Q: The target is the gntR-type helix-turn-helix domain of the Escherichia coli transcriptional regulator GgaR: TPLYIKFAETVKNAVRSGVLEHGNILPGERDLSQLTGVSRITVRKAMQALEEEGVVTRSRGYGTQINNI

The starting binder is a nanobody: EVQLVESGGGLVQAGGSLRLSCAASGFKKSTKDFDWYRQAPGKQRVVVASILNPGIAFYSNSVKGRFTISRDNAKNTVYLQMNSLKPEDTAVYYCAARKLKGPGPDGSDYWGQGTQVTVSS

The predicted pose of the binder on its target:
């Protein structure tokens, strides 16, 4: 399983279980890369997948928010 | 007014432990995400740990297995337990809270003033 999929699944599972709620703000891509040890490209792919599935919303200058789902 | 106040820093011998605290006040209920950063002399400030709610924590490779971030929601306080300290961990440690902010790629809006940790050999 590609690392970005595992990363994205971890976030989705946390949202499904209620550990992450609407209004939580994820660290930025650079910080996430530092915190996970995976490449910045991998983090970006994971965030893009989460956004495409409606799990997060990204906007310039405003971090990555967990959506209400 | 949002405030973050770090404490618990000091001088410790290599192999020792310290627990840093970050007392948070003035936050609205939606602010739940906190980071610890450190800045060593002459280097850029870098994230070492992040907590996204009590069950999801992330750590940089340099501290993974030695540092633990946690939060006590009743006390509105974030902790960093630092074990097996090395001289390379010497830095000013900053607590930060993630909130939406203006333009920029890096996500934390609020910072404490920092607490010095010095690890001697």
């Amino acid at each position: 399983t590609p690392l970005y999929i595992k990363f994205a699944e971890t976030v989705k599972n946390a949202v499904r279980s209620g550990v992450l709620e609407h209004g939580n703000i994820l660290p930025g891509e650079r910080d996430l890369s530092q915190l996970t040890g995976v490449s910045r490209i991998t983090v970006r792919k994971a965030m893009q997948a989460l956004e495409e599935e409606g799990v997060v919303t990204r906007s310039r200058g405003y971090g990555t928010q967990i959506n209400n789902i | 007014e949002v405030q973050l106040v770090e404490s618990g820093g000091g001088l410790v011998q290599a192999g020792g432990s310290l627990r840093l605290s970050c007392a948070a006040s003035g936050f609205k209920k939606s602010t739940k995400d906190f980071d610890w950063y450190r800045q060593a002399p002459g280097k850029q400030r870098v994230v070492v740990a992040s907590i996204l709610n009590p069950g999801i924590a992330f750590y940089s490779n340099s501290v993974k297995g030695r540092f633990t971030i946690s939060r006590d929601n009743a006390k509105n306080t974030v902790y960093l337990q630092m074990n097996s300290l090395k001289p390379e961990d010497t830095a000013v440690y900053y607590c930060a809270a993630r909130k939406l902010k203006g333009p920029g790629p890096d996500g934390s809006d609020y910072w404490g003033q920092g607490t010095q940790v010095t690890v001697s050999s």

What does the site look like?

A: It spans the target's loop and strand residues from G18 to P27, helical residues between R30 and L35, and strand residues S59, Y62, G63 and Q65. Numbering is sequential along each chain, with no antibody scheme. All structures and binding effects here are computed, not measured.

Q: What does R98->Y do in the binder's CDR3?

A: R98 has no assignable contacts, because the starting design lacks a reliable pose. Predicted affinity decreases. The mutant cannot be placed either, so contacts offer no explanation, and the start remains the working design.

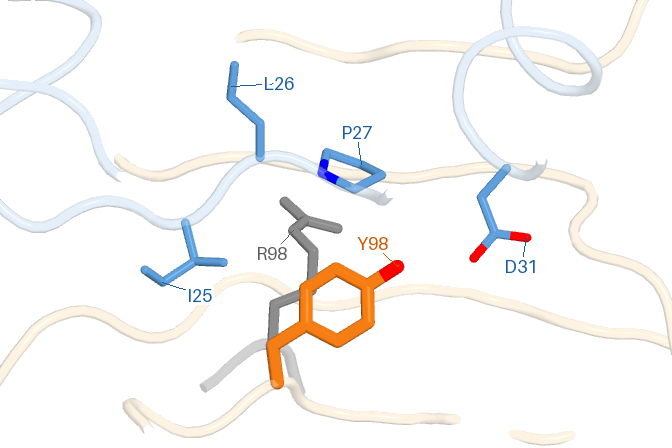
R98->Y is shown with the old side chain in gray, the new one in orange, and target I25, L26, P27 and D31 in blue. The close-ups each come from a single predicted structure, whose polar contacts are dashed; the description keeps to bonds found in a majority of the models.

Q: And K32->R, in CDR1?

A: K32 likewise has no known partner. Predicted affinity is about unchanged. The pose stays uncertain, and lysine is retained.

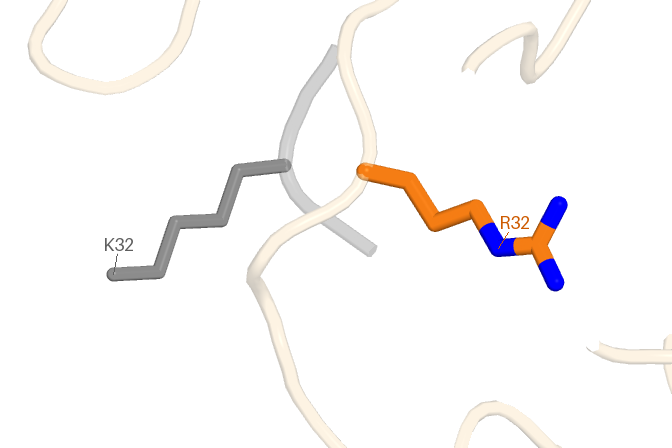
K32->R is shown with the old binder laid onto the new pose and no target residue near enough to draw.

Q: What about I56->Y, in CDR2?

A: I56 has no defined contacts either. Predicted affinity increases greatly, making this the working design. A pose emerges with Y56 against target A14, V19 and L20, suggesting that the broad ring helps settle the binder on this nonpolar patch.

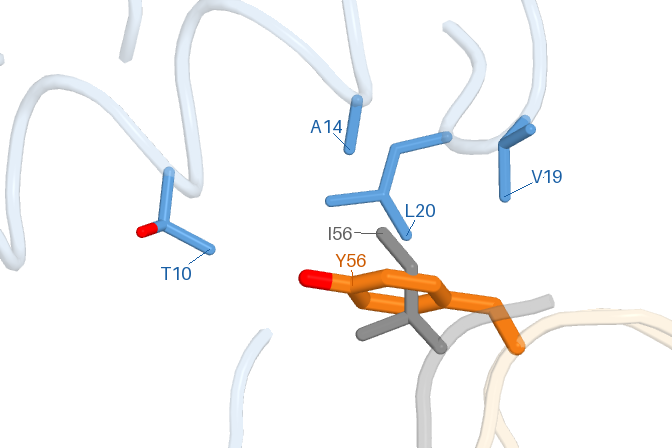
I56->Y is shown with target T10, A14, V19 and L20.

Q: How does G102->Y + P103->G fare in CDR3?

A: Binder G102 grazes target Y62, and binder P103 grazes target G61. Predicted affinity holds roughly steady, so neither replacement is kept. Both new residues form backbone hydrogen bonds with target G61, while binder F58 reaches target P27 and binder D106 meets target G28 and D31. These added contacts bring no clear benefit.

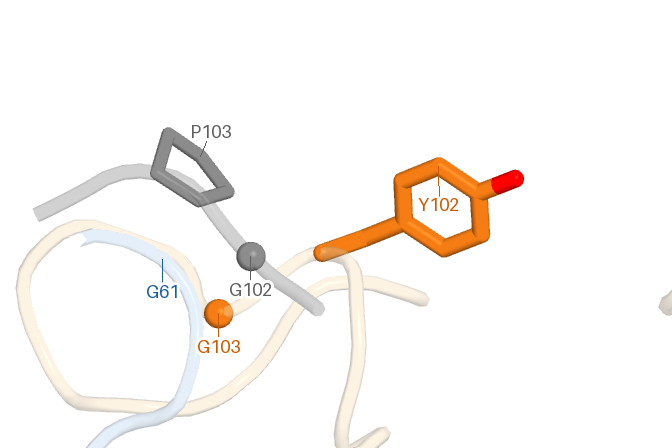
G102->Y + P103->G is shown with target G61, the old binder laid onto the new pose.

Q: What happens with Y56->R + P105->M?

A: Y56 rests on target A14, V19 and L20, while P105 in CDR3 has no consistent partner. Predicted affinity decreases sharply, and the pose becomes unreliable. A charge may suit that nonpolar patch poorly, though removing proline could also loosen CDR3. The pair is dropped.

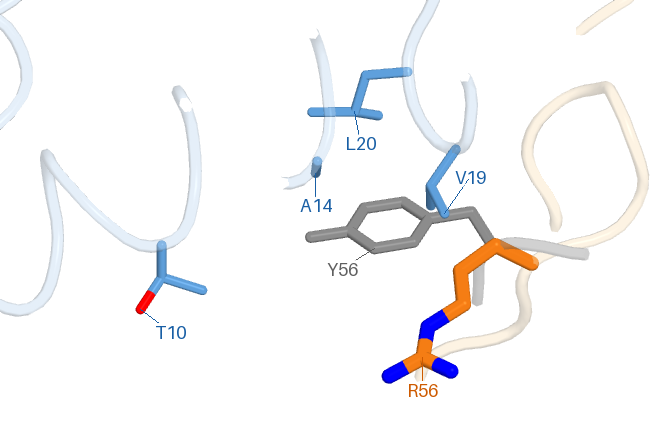
Y56->R is shown with target T10, A14, V19 and L20.

Q: And L52->F + F58->L, both in CDR2?

A: L52 lies against target L20 and L26, with a backbone hydrogen bond to N24. Binder F58 covers target L32, L35 and T36. Predicted affinity increases, and both replacements join the working design.

F52 keeps the leucine's contacts and adds target P27, while L58 retains only target L35. Binder Y56 loses target A14, and binder R98 loses target L26. The ring at 52 may fill its hydrophobic surface better, but neither replacement can be credited alone.

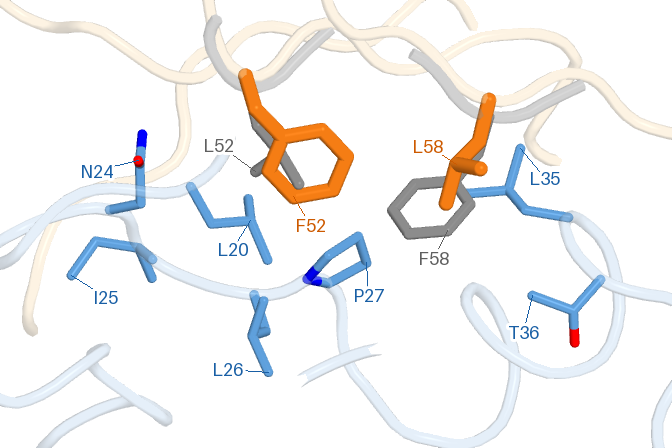
L52->F + F58->L is shown with target L20, N24, I25, L26, P27, L35 and T36.

Q: What does reversing a charge with R98->E do?

A: R98 now hydrogen-bonds to the backbone of target I25 and lies along I25 and P27. There is a large decrease in predicted affinity, so arginine stays. No dependable pose remains, plausibly because glutamate is shorter and cannot donate that hydrogen bond.

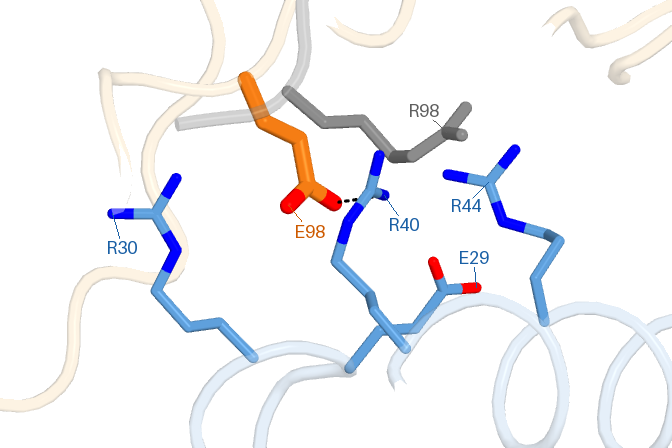
R98->E is shown with target E29, R30, R40 and R44, the old binder laid onto the new pose.

Q: How about F52->E + R98->V?

A: F52 contacts target L20, N24, L26 and P27, beside the I25 and P27 surface that binder R98 holds. Predicted affinity decreases steeply, and the mutant is set aside. Its placement is uncertain. Burying a carboxylate and losing arginine's hydrogen bond could each contribute.

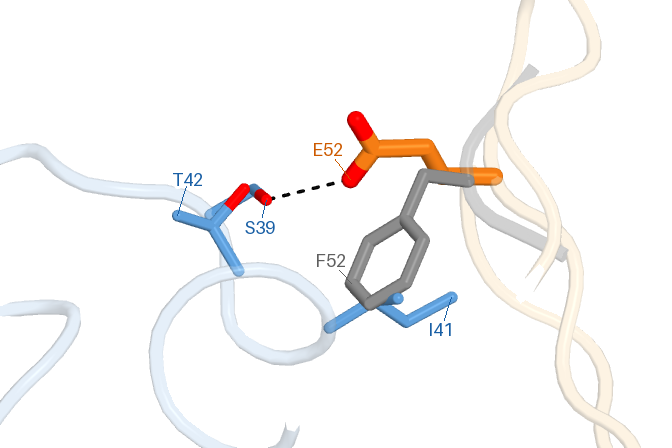
F52->E is shown with target S39, I41 and T42, the old binder laid onto the new pose.

Q: And R98->A + K99->D?

A: R98 holds target I25 and P27, whereas its CDR3 neighbor K99 only brushes I25. Predicted affinity again decreases greatly, and neither replacement is kept. The pose is unresolved. Losing arginine's contacts is a likely cause, but the added negative charge may matter too.

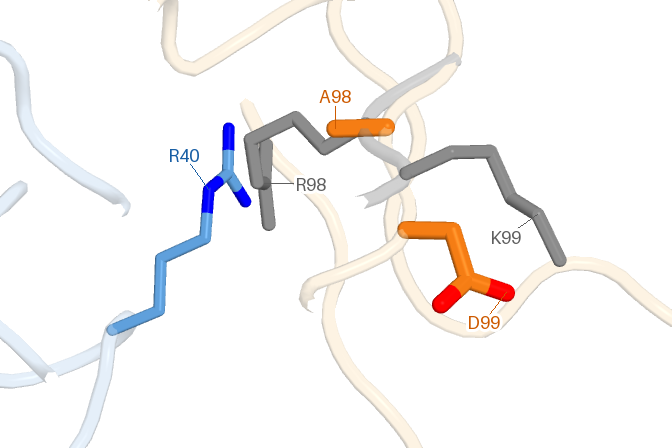
R98->A + K99->D is shown with target R40, the old binder laid onto the new pose.

Q: What if the pair is R98->A + K101->D?

A: R98 starts with the same partners, and K101 in CDR3 lightly touches target G61 and Y62. This brings a large decrease in predicted affinity, with no settled pose, and is also dropped. The shared alanine points toward position 98, although both pairs also turn a lysine into an acid.

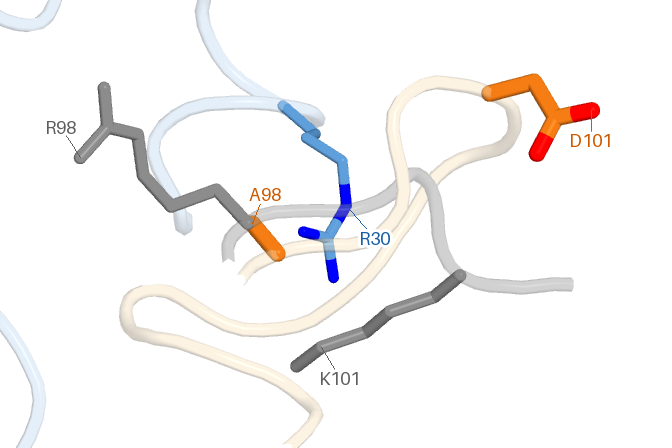
R98->A + K101->D is shown with target R30, the old binder laid onto the new pose.

Q: What comes of L58->Q?

A: L58 sits against L35 on the target's helix. Predicted affinity decreases sharply, so leucine stays. The mutant has no trustworthy pose, probably because a polar amide is a poor partner for that leucine surface.

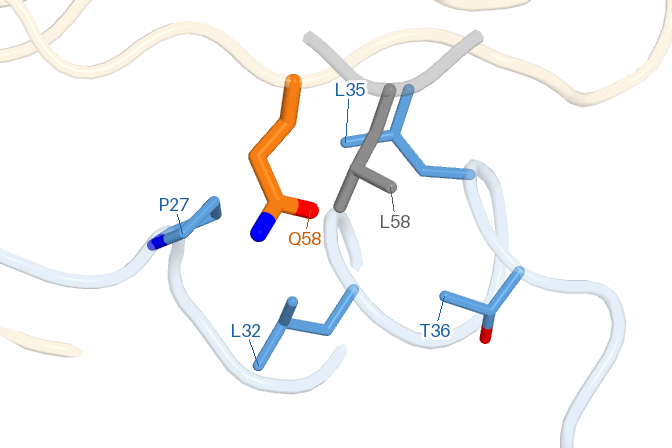
L58->Q is shown with target P27, L32, L35 and T36.

Q: And Y56->N?

A: Y56 at this stage touches target V19 and L20. Predicted affinity increases, and the mutant becomes the working design. N56 touches only target V19, so the contacts do not explain the gain. Perhaps the large ring is no longer useful once binder F52 and L58 are present.

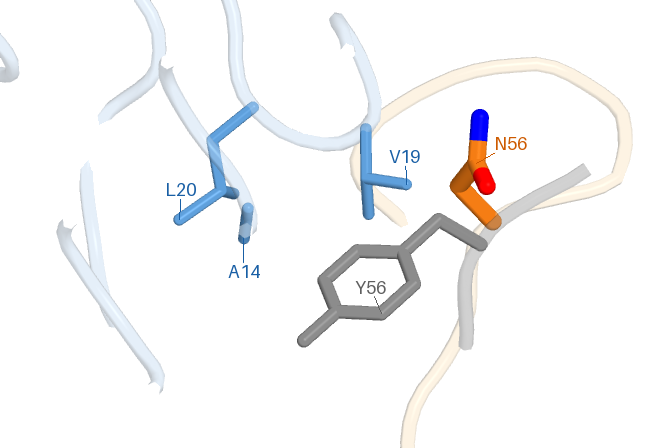
Y56->N is shown with target A14, V19 and L20.

Q: How does R98->L do?

A: R98 still lies on target I25 and P27 and bonds to the I25 backbone. Predicted affinity decreases greatly, and arginine is retained. No clear pose survives. Leucine offers nonpolar bulk, so arginine's reach, charge or hydrogen bonding seems to be what is missing.

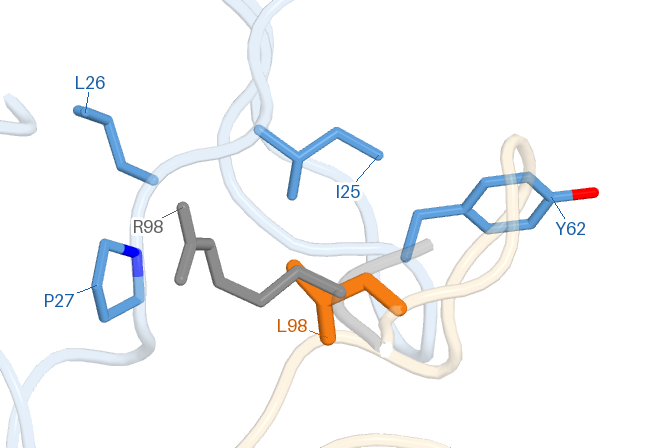
R98->L is shown with target I25, L26, P27 and Y62.

Q: What about N56->V?

A: N56 rests against target V19. Predicted affinity is essentially level, and asparagine stays. Valine keeps that contact, while binder R45, L100 and P103 gain contacts with target R30, S59 and Y62, respectively. In this setting, a compact side chain at 56 apparently suffices, polar or not.

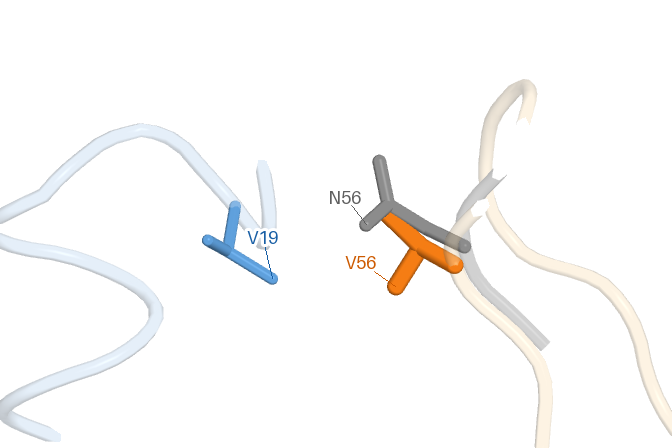
N56->V is shown with target V19.

Q: And N53->T + G104->Y?

A: N53 in CDR2 hydrogen-bonds to the backbone of target V19, and G104 in CDR3 skims target Y62. Predicted affinity decreases, leaving the working design as it is.

T53 makes a backbone hydrogen bond to target N24 instead, and Y104 only grazes target G61. Despite some new contacts elsewhere, binder F52 loses its bond to target N24, and binder D33 and L100 lose their packing against target I25. Disturbing this strand's contacts may be the cost, though either replacement could be responsible.

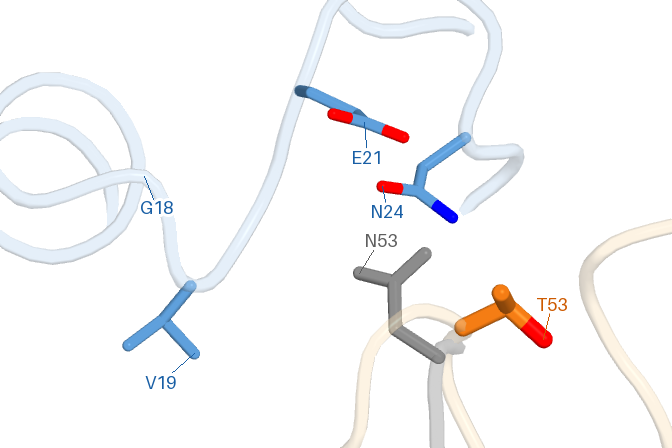
N53->T is shown with target G18, V19, E21 and N24.

Q: What does K99->D + L100->Y do in CDR3?

A: K99 brushes target I25, Y62 and G63, while L100 lies against target I25 and Q65. The result is a decrease in predicted affinity, so the pair is not kept.

D99 has no steady partner, and Y100 keeps target Q65 but trades I25 for Y62. A few contacts appear elsewhere, but binder F52 loses target L26. Poorer coverage of that hydrophobic strand or the charge reversal could explain the decline.

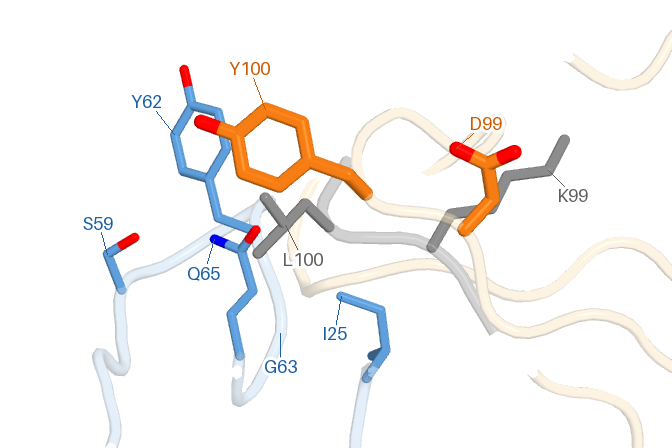
K99->D + L100->Y is shown with target I25, S59, Y62, G63 and Q65.

Q: Which design comes out best overall?

A: The one carrying L52->F + I56->N + F58->L relative to the start: EVQLVESGGGLVQAGGSLRLSCAASGFKKSTKDFDWYRQAPGKQRVVVASIFNPGNALYSNSVKGRFTISRDNAKNTVYLQMNSLKPEDTAVYYCAARKLKGPGPDGSDYWGQGTQVTVSS

Its predicted affinity is far above the starting design's, and its modelled interface is moderately confident.

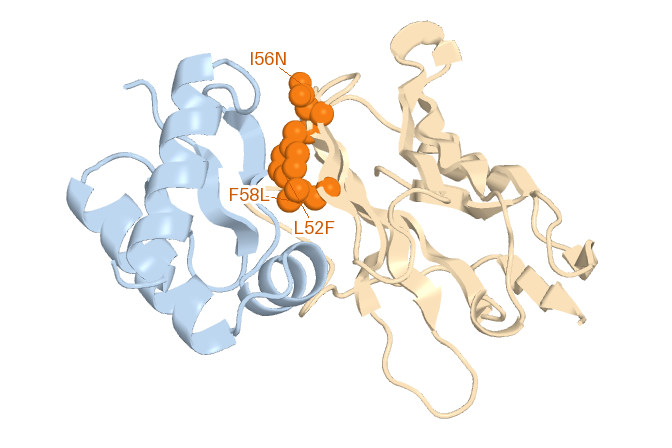
The final complex is shown with the target in pale blue, the binder in pale orange, and side chains that differ from the start as orange spheres.

Q: What does this target want from a binder?

A: The predictions favor hydrophobic CDR2 side chains, with F52 on target L20, L26 and P27, and L58 on target L35. They also favor arginine at binder 98, where it both covers the target's I25 region and bonds to its backbone. With those in place, compact asparagine or valine at 56 suits target V19.

Around this core, binder N53 bonds to the target's V19 backbone, binder D33 bonds to target N24 and I25, and binder L100 covers target I25 and Q65. Binder K32 forms a salt bridge with target E21, and framework Y37, V47 and S60 meet the target's helix, although their individual value is not established. Binder D106 sits near target D31, a possible repulsion left untested.

The predictions argue against replacing R98 or putting polar glutamine at 58. Less certainly, since the evidence comes from paired replacements, they disfavor charges at binder 52 or 56 and acids at 99 or 101.